The target was a cupin domain-containing protein from Nocardiaceae.

Target sequence: MHTISAHQLPIVLQDGEFELRMREEGDMIVNFVKMPAGANFVEPFSHLDGGRCQCPHYGYVLKGRIYTDSEAGRQTYNAGDVFYWAPGHVPGAIDDSEYVDFAPKAEFLELIDGVRKAMGG

Starting nanobody binder, numbered sequentially along the chain: QVQLVESGGGLVQPGGSLRLSCAASGFTISKFGMIWVRQAPGKGPEWIAYINFFGAIIRDDSTKGRFTISRDNAKNTLYLQMTSLKPEDTALYYCARKSFLQPGSSYRGPGTQVTVSS

A model of the two together, with the target as the first chain:
Amino acid sequence: MHTISAHQLPIVLQDGEFELRMREEGDMIVNFVKMPAGANFVEPFSHLDGGRCQCPHYGYVLKGRIYTDSEAGRQTYNAGDVFYWAPGHVPGAIDDSEYVDFAPKAEFLELIDGVRKAMGG
Amino acid sequence: QVQLVESGGGLVQPGGSLRLSCAASGFTISKFGMIWVRQAPGKGPEWIAYINFFGAIIRDDSTKGRFTISRDNAKNTLYLQMTSLKPEDTALYYCARKSFLQPGSSYRGPGTQVTVSS
């Protein structure tokens, strides 16, 4: 039994004020995301199937206001919301936002490797 | 305010070397991807080299390894070391800040002219 604190984790993806910190935990990845107002994953996901993430996410909004775009349209999530993002989503931030999410390890590591390569890494 | 100011261009003989500098102010270069681009008269822009926030480098193969991008985070400055220069390298060279999650925050400098006389 242990805790995971965001401030102790290294940034593994950064673009301006956007920060992703992550920790492998068993078969899951725990992600701490700082996402400035107006940021979105449209360009980083552009070479994914349909331009959308197929990795399911479960999470909680710590601060601000975020959204997902999917075939079903846009859904918005406020601070204090628990969320589930089904496969086929593209996240973004309306306000300066922070959230934590939990995703399957193998699927998320493949996703983030592809995003890093799309951002020149 | 965001600014990028390139320097170090000029006239150089074929086979010569130049080091271009790009001084950044108003933001921290290590938080963004940074790119060198060139544009010859009558041609479209051609990217040359890219360094991401992590320090990973991608180069365009057309320069055959003659050009090396680097940065000095303490000086907030990007560099392009050019060697074995050829007349076809004559162009306006500029640096740019690239944001993938906030494309509207991308910015380029006015550039510095490199002329390789034959």
């Amino acid at each position: 039994m242990h805790t995971i604190s965001a401030h102790q984790l290294p940034i593994v993806l950064q673009d301006g004020e956007f920060e992703l910190r992550m920790r492998e935990e068993g078969d899951m990845i725990v992600n701490f995301v700082k996402m400035p107002a107006g940021a979105n994953f449209v360009e980083p996901f552009s070479h994914l199937d349909g331009g959308r993430c197929q990795c399911p996410h479960y999470g909680y909004v710590l601060k601000g206001r975020i959204y997902t775009d999917s075939e079903a349209g846009r859904q918005t999530y406020n601070a204090g919301d628990v969320f589930y993002w089904a496969p086929g989503h593209v996240p973004g931030a309306i306000d300066d936002s922070e959230y934590v999410d939990f995703a399957p390890k193998a699927e998320f590591l493949e996703l983030i490797d592809g995003v890093r390569k799309a951002m020149g890494g | 305010q965001v600014q990028l100011v390139e320097s170090g261009g000029g006239l150089v003989q074929p086979g010569g070397s130049l080091r271009l500098s790009c001084a950044a102010s108003g933001f921290t270069i290590s938080k963004f991807g940074m790119i060198w681009v060139r544009q010859a008269p009558g041609k479209g822009p051609e990217w040359i080299a890219y360094i991401n926030f992590f320090g990973a480098i991608i180069r365009d193969d057309s320069t055959k390894g003659r050009f090396t991008i680097s940065r000095d985070n303490a000086k907030n400055t990007l560099y392009l070391q050019m060697t074995s220069l050829k007349p076809e390298d004559t162009a306006l060279y500029y640096c740019a800040r690239k944001s993938f999650l906030q494309p509207g925050s991308s910015y380029r400098g006015p550039g510095t002219q490199v002329t390789v006389s034959s």

All structures and outcomes described here were computed rather than measured, and real binding may differ.

## Design 1: Ser99 to Asp

The starting sequence served as the first working design. In its CDR3 loop, Ser99, which hydrogen-bonded to target Asp15, was changed to Asp. Predicted affinity fell sharply. No reliable binding pose emerged, probably because a hydroxyl that could donate a hydrogen bond to Asp15 had given way to a negative charge that would repel it.

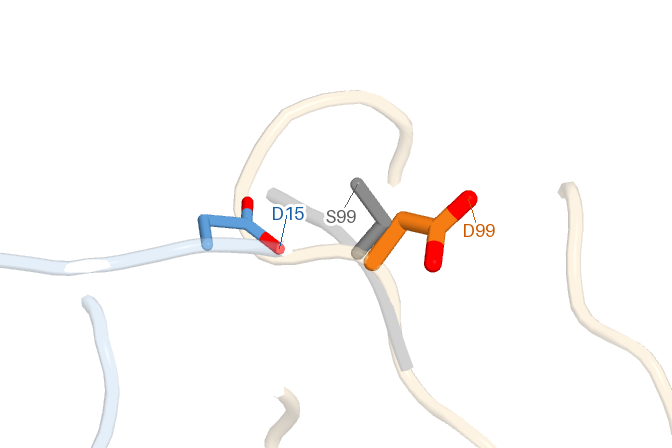
Binder Ser99 (gray) to Asp (orange) is shown with target Asp15 (blue), with the variant overlaid on the working design's pose. Dashes in these pictures mark polar contacts in a single prediction; the text goes by what most predictions agree on, which may be fewer bonds.

## Design 2: Ser99 to Thr

Binder Ser99, the partner of target Asp15, was next changed to Thr. Predicted affinity fell, and the binder could not be placed with confidence. Thr retains a hydroxyl, so its extra methyl group may have crowded the site or turned that hydroxyl away from Asp15.

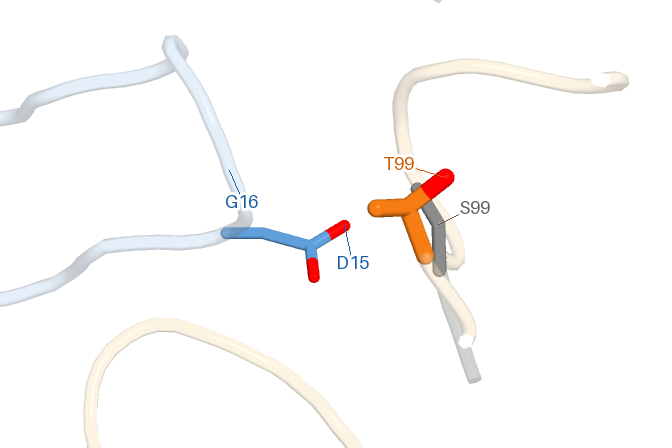
Binder Ser99 to Thr is shown with target Asp15 and Gly16.

## Design 3: Leu101 to Asn

In the binder's CDR3, Leu101 was changed to Asn. The Leu had packed against target Asp15, Phe18, Phe41, Pro44 and Met119, while its backbone hydrogen-bonded to target Asp15 and Asn40. The result was a fall in predicted affinity, with an uncertain pose. Asn is close to Leu in size, but its polar amide was probably a poor match for these largely hydrophobic surroundings.

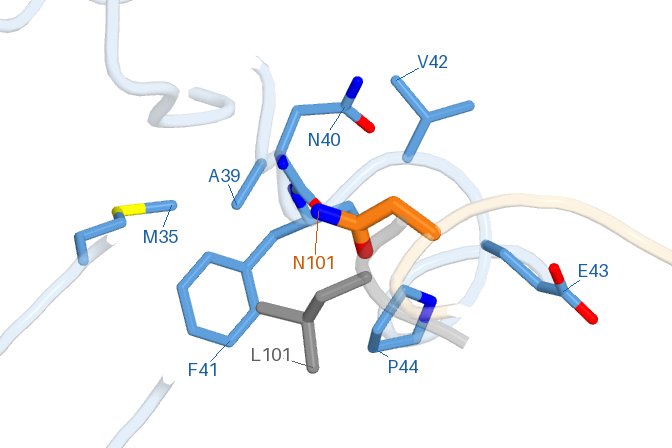
Binder Leu101 to Asn is overlaid on the working design's pose, near target Asn40, Phe41 and Pro44.

## Design 4: Asn52 to Ser

Asn52 in the binder's CDR2 rested against target Gly120 and hydrogen-bonded to its backbone. When it was changed to Ser, predicted affinity fell steeply. No dependable pose was found; the shorter side chain may have been unable to reach the target backbone.

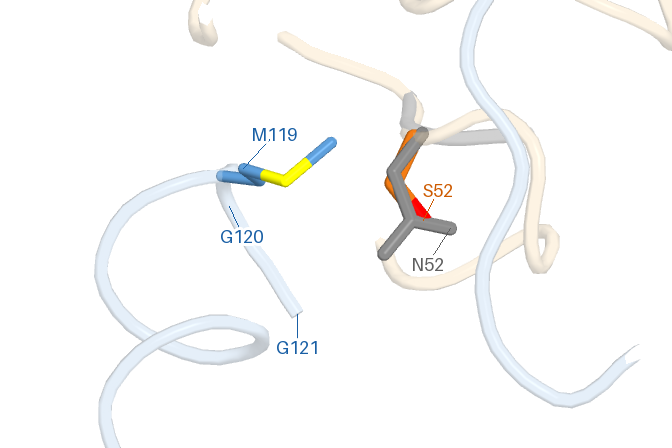
Binder Asn52 to Ser is overlaid on the working design's pose, beside target Met119, Gly120 and Gly121.

## Design 5: Phe32 to His

Phe32 in the binder's CDR1, which lay against target Gly16, was changed to His. Predicted affinity fell, and the arrangement of the complex became uncertain. Glycine leaves the backbone exposed for a flat ring to cover, and the smaller, more polar His ring probably did this less well.

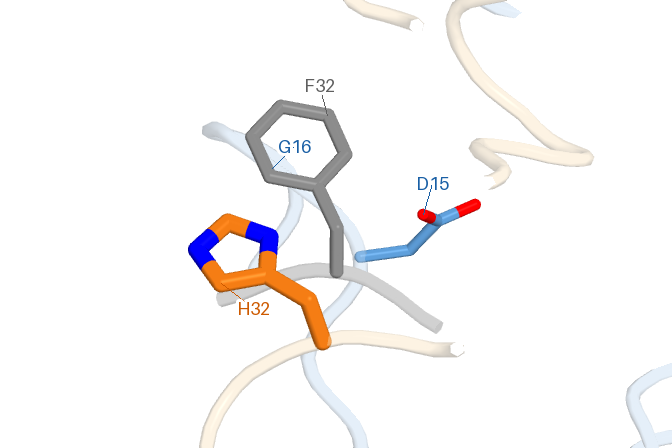
Binder Phe32 to His is shown with target Asp15 and Gly16.

## Design 6: Phe100 to Arg

Phe100 in the binder's CDR3 contacted target Glu43 and Met119, and its backbone hydrogen-bonded to target Asp15. Changing it to Arg brought a fall in predicted affinity and left no clear pose. Despite the acidic target residues nearby, a positive charge apparently could not make up for the lost ring.

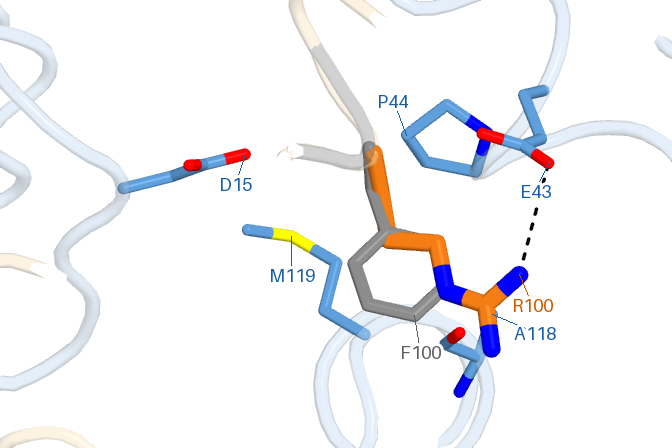
Binder Phe100 to Arg is shown with target Asp15, Glu43 and Met119.

## Design 7: Leu101 to Val

Binder Leu101, seated among target Phe18, Phe41, Pro44 and Met119, was changed to Val. Predicted affinity fell by a wide margin, and the binder's position was unresolved. Hydrophobicity alone seemed insufficient: Val is shorter and branches next to the backbone, so it may have left this pocket underfilled.

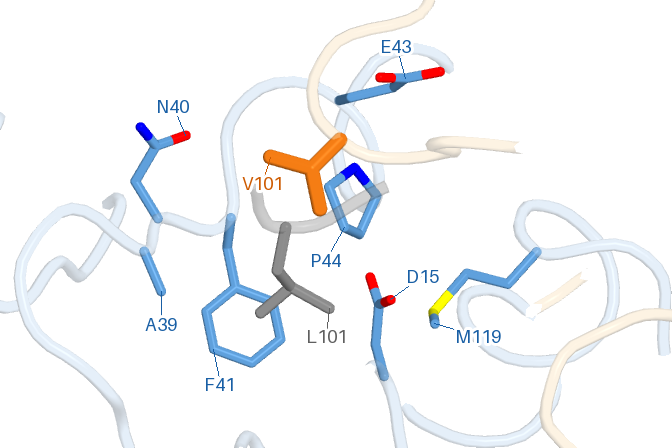
Binder Leu101 to Val is overlaid on the working design's pose, near target Phe41, Pro44 and Met119.

## Design 8: Ser99 to His

His replaced binder Ser99 and the hydroxyl that bonded to target Asp15. Predicted affinity fell, with no trustworthy pose. Asp, Thr and His are all larger than Ser, which suggested that this position had room only for a small hydrogen-bond donor.

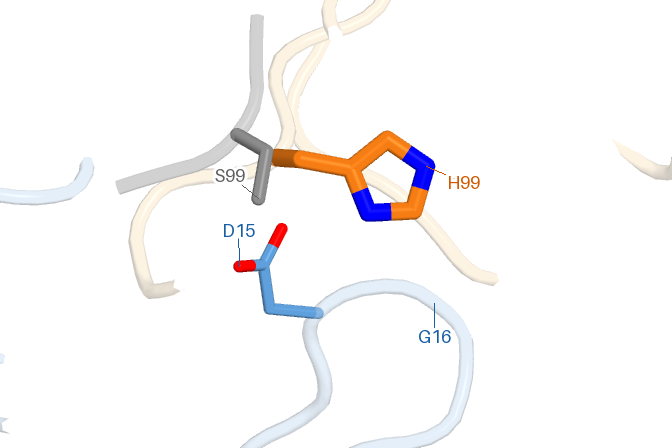
Binder Ser99 to His is shown with target Asp15 and Gly16.

## Design 9: Gly33 to Leu

Gly33 in the binder's CDR1, which had no consistent contact with the target, was changed to Leu. Predicted affinity rose sharply over the starting sequence, and this variant became the working design.

The new side chain only grazed target Met119 and Gly120, but neighbouring contacts shifted. Binder Phe54 came to pack against target Val12, binder Tyr50 lost its packing and hydrogen bond with target Met119, and binder Ile58 lost contact with target Gly120. These contacts did not readily explain so large a gain. Leu may have filled space within the binder or stiffened a loop that Gly had left flexible.

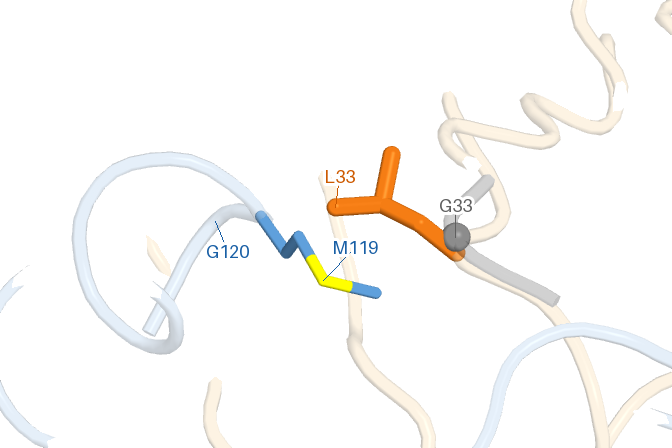
Binder Gly33 to Leu is shown with target Met119 and Gly120.

## Design 10: Phe54 to Ser

With Leu33 in place, Phe54 in the binder's CDR2 lay against target Val12 and Arg116. On changing it to Ser, predicted affinity rose, so the working design now carried both Leu33 and Ser54. The Ser made no lasting target contact, leaving the gain without a direct explanation. A small polar residue may have suited the loop or its exposure to water better than a bulky ring.

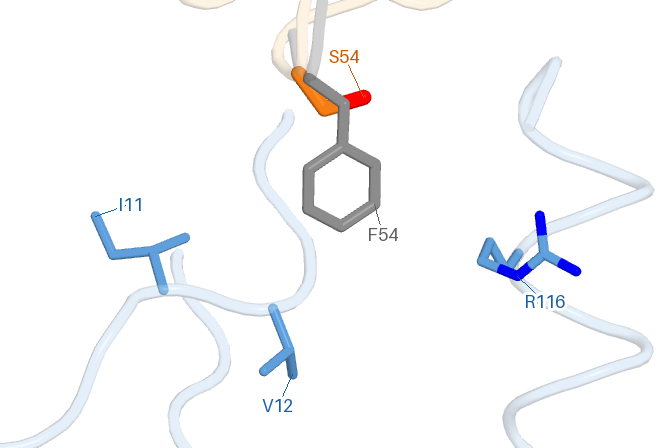
Binder Phe54 to Ser is shown with target Ile11, Val12 and Arg116.

## Design 11: Phe100 to Tyr

Binder Phe100 was changed to Tyr. In the working design it packed against target Asp15 and Met119, with a hydrogen bond from its backbone to Asp15. Predicted affinity fell.

Tyr kept that bond and the Met119 contact but packed against target Glu43 in place of Asp15. Binder Gln102 gained a hydrogen bond to the target Asp15 backbone, while binder Asn52 lost its bond to target Gly120 and binder Leu101 stopped packing against target Ala39 and Asn40. Accommodating the added hydroxyl may have shifted the binder at its neighbours' expense.

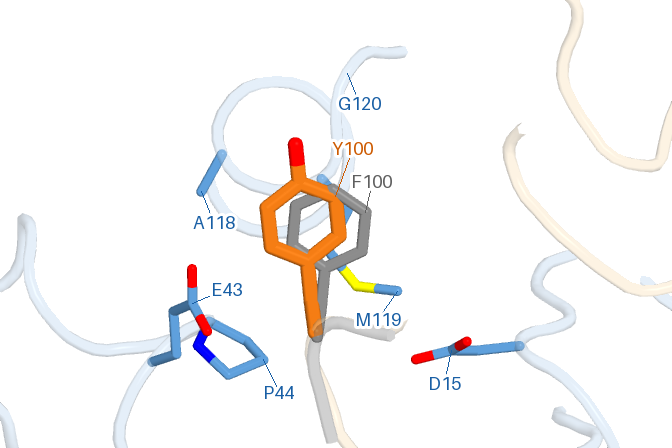
Binder Phe100 to Tyr is shown with target Asp15, Glu43 and Met119.

## Design 12: Leu101 to Phe

Binder Leu101 was changed to Phe. In the working design, the Leu touched target Asp15, Phe18, Ala39, Asn40, Phe41, Pro44 and Met119. A fall in predicted affinity followed.

Phe preserved the backbone hydrogen bonds and most of the packing, though not against target Ala39 and Asn40. Binder Asn52 lost its bond to target Gly120, and binder Gln102 switched its hydrogen bond from the backbone of target Ala37 to that of Asp15. The larger ring probably fitted only by displacing nearby parts of the interface.

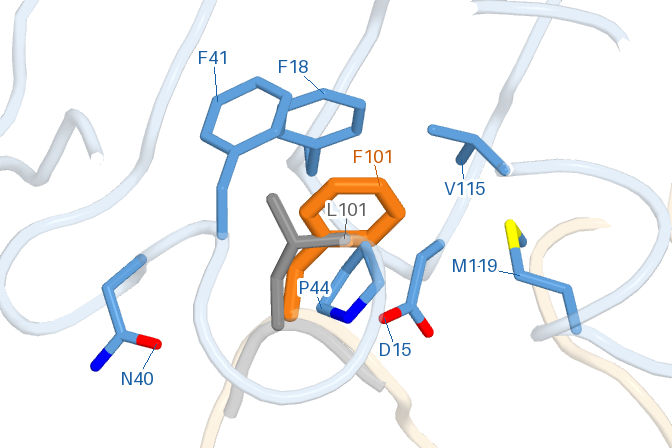
Binder Leu101 to Phe is shown with target Phe18, Phe41, Pro44 and Met119.

## Design 13: Phe32 to Ala

Ala replaced binder Phe32, whose ring covered target Gly16. Predicted affinity fell markedly. The Ala scarcely reached Gly16, and a new hydrogen bond from binder Tyr50 to the target Gly120 backbone did not compensate. Together with the His variant, this pointed to a need for a broad nonpolar surface here.

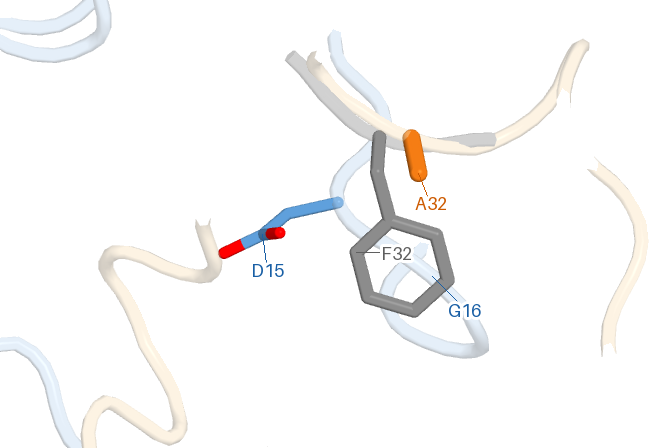
Binder Phe32 to Ala is shown with target Asp15 and Gly16.

## Design 14: Leu101 to Trp

Binder Leu101, in the pocket lined by target Phe18, Phe41 and Met119, was changed to Trp. There was a large fall in predicted affinity.

Trp kept the backbone hydrogen bonds and reached target Leu13 and Val115, but no longer packed against target Ala39 and Asn40. As with Phe, binder Gln102 traded its bond to target Ala37 for one to the Asp15 backbone. The bulky indole probably overfilled the pocket, so reaching farther did not mean fitting better.

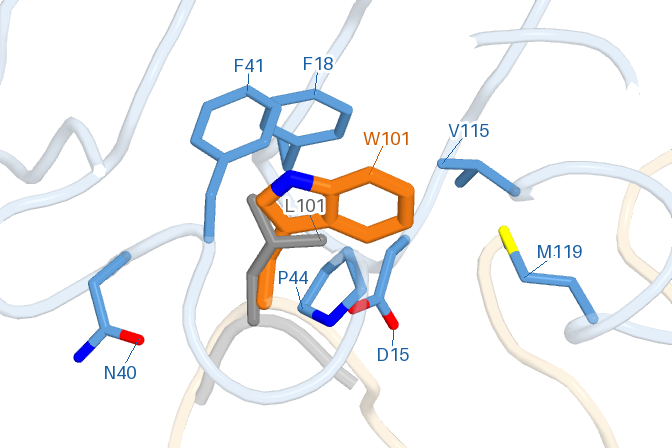
Binder Leu101 to Trp is shown with target Phe18, Phe41, Val115 and Met119.

## Design 15: Leu101 to Gly

Changing binder Leu101 to Gly removed the side chain that lay against target Phe18, Phe41, Pro44 and Met119. Predicted affinity fell steeply, and the complex could not be modelled reliably. Gly presumably left the pocket empty and may also have loosened the loop.

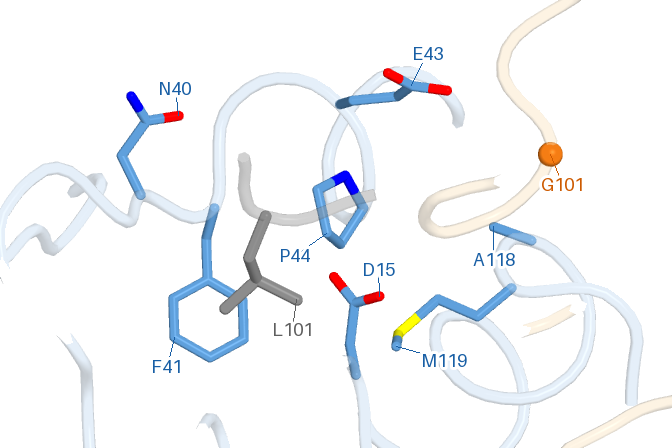
Binder Leu101 to Gly is overlaid on the working design's pose, near target Phe41, Pro44 and Met119.

## Design 16: Phe53 to Leu

Phe53 in the binder's CDR2 lay along a target strand at Val12, Leu13 and Gln14. With Leu in its place, predicted affinity fell sharply. Only the Gln14 contact remained at this position, while binder Lys31 lost its packing against target Gln14, as did binder Leu101 against target Ala39. A flat ring probably spanned the strand in a way that a smaller, branched side chain could not.

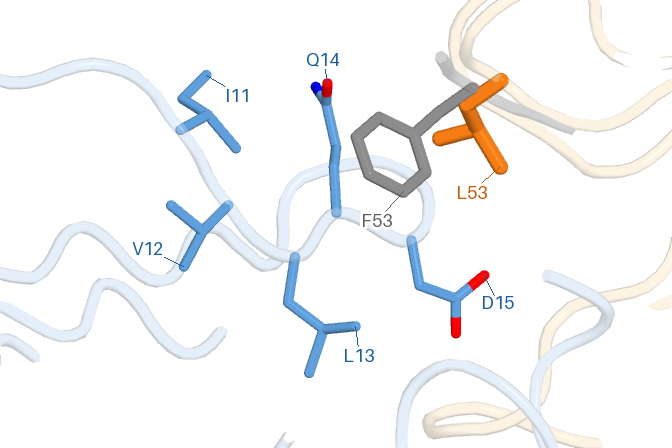
Binder Phe53 to Leu is shown with target Val12, Leu13 and Gln14.

## Design 17: Pro103 to Leu

Pro103 in the binder's CDR3, in light contact with target Glu43, was changed to Leu. Predicted affinity fell a long way. Leu packed more fully against Glu43, so the contacts did not account for the loss. Proline restricts the backbone and may have helped hold CDR3 in shape.

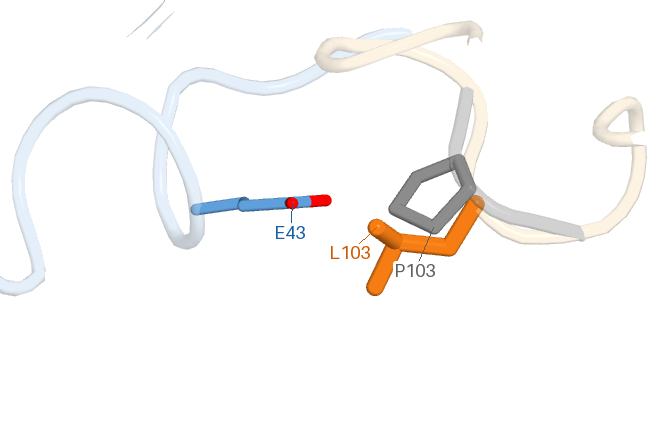
Binder Pro103 to Leu is shown with target Glu43.

## Design 18: Pro103 to His

Binder Pro103, which brushed target Glu43, was next changed to His. Predicted affinity fell. His formed no persistent target contact, and binder Leu101 lost its packing against target Ala39. This was again consistent with Pro supporting the loop's conformation.

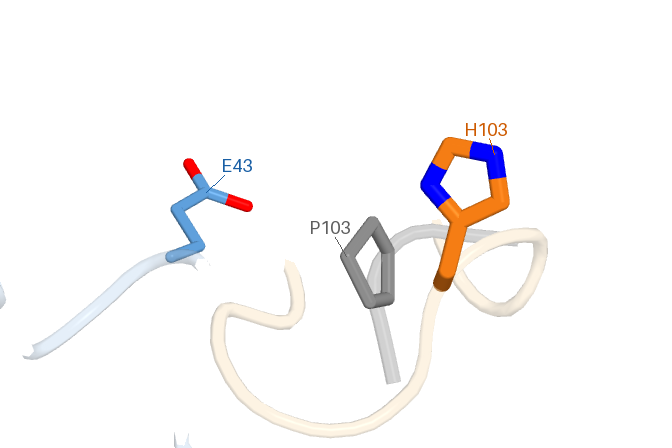
Binder Pro103 to His is shown with target Glu43.

## Design 19: Leu101 to Asp

Asp replaced binder Leu101, which touched both the hydrophobic pocket and Asp15 of the target. The fall in predicted affinity was large, and no convincing pose remained. Burying a carboxylate among nonpolar residues, close to another negative charge, was probably costly.

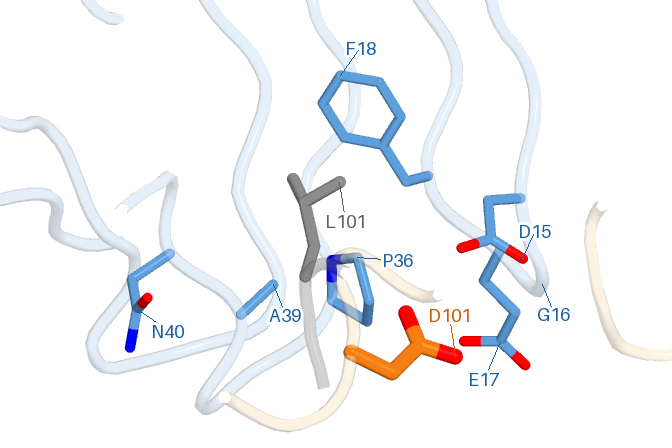
Binder Leu101 to Asp is overlaid on the working design's pose, near target Asp15, Phe18 and Asn40.

## The best design and what the predictions favored

The best design combined Gly33 to Leu with Phe54 to Ser. Its predicted affinity was far above that of the starting sequence, and its interface was modelled with confidence.

Final sequence: QVQLVESGGGLVQPGGSLRLSCAASGFTISKFLMIWVRQAPGKGPEWIAYINFSGAIIRDDSTKGRFTISRDNAKNTLYLQMTSLKPEDTALYYCARKSFLQPGSSYRGPGTQVTVSS

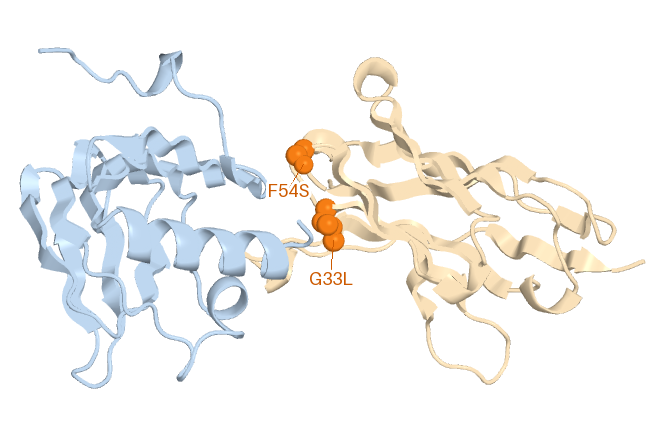
The final complex is shown with the target in pale blue, the binder in pale orange, and the changed binder side chains, Leu33 and Ser54, as orange spheres.

The predictions favored a binder whose CDR3 hydrogen-bonded to target Asp15 and filled the adjacent pocket of target Phe18, Phe41, Pro44 and Met119. Leu at binder position 101 suited that pocket better than every smaller, aromatic, polar or charged replacement tried. Around it, the preferred binder residues were a small hydroxyl donor at Ser99, a plain aromatic ring at Phe100 and a rigid Pro103.

In the other loops, the predictions favored binder Phe32 over target Gly16, binder Phe53 along the target strand from Val12 to Gln14, and the amide of binder Asn52 at the target Gly120 backbone. Leu was preferred to Gly at binder position 33, and Ser to Phe at 54, although neither made much direct contact. Binder Lys31 and Lys98 formed salt bridges with target Glu17 and Glu43, respectively, while binder Tyr50 met target Gly120 and binder Gln102 met target Pro36, Ala37 and Ala39; these binder positions were not varied.

Overall, the predictions favored close fit over added bulk at the core of the interface. They weighed against placing acidic side chains near target Asp15, enlarging binder Ser99, resizing binder Leu101, shortening binder Asn52, or giving up the binder's Pro103 or its Phe rings at positions 32, 53 and 100.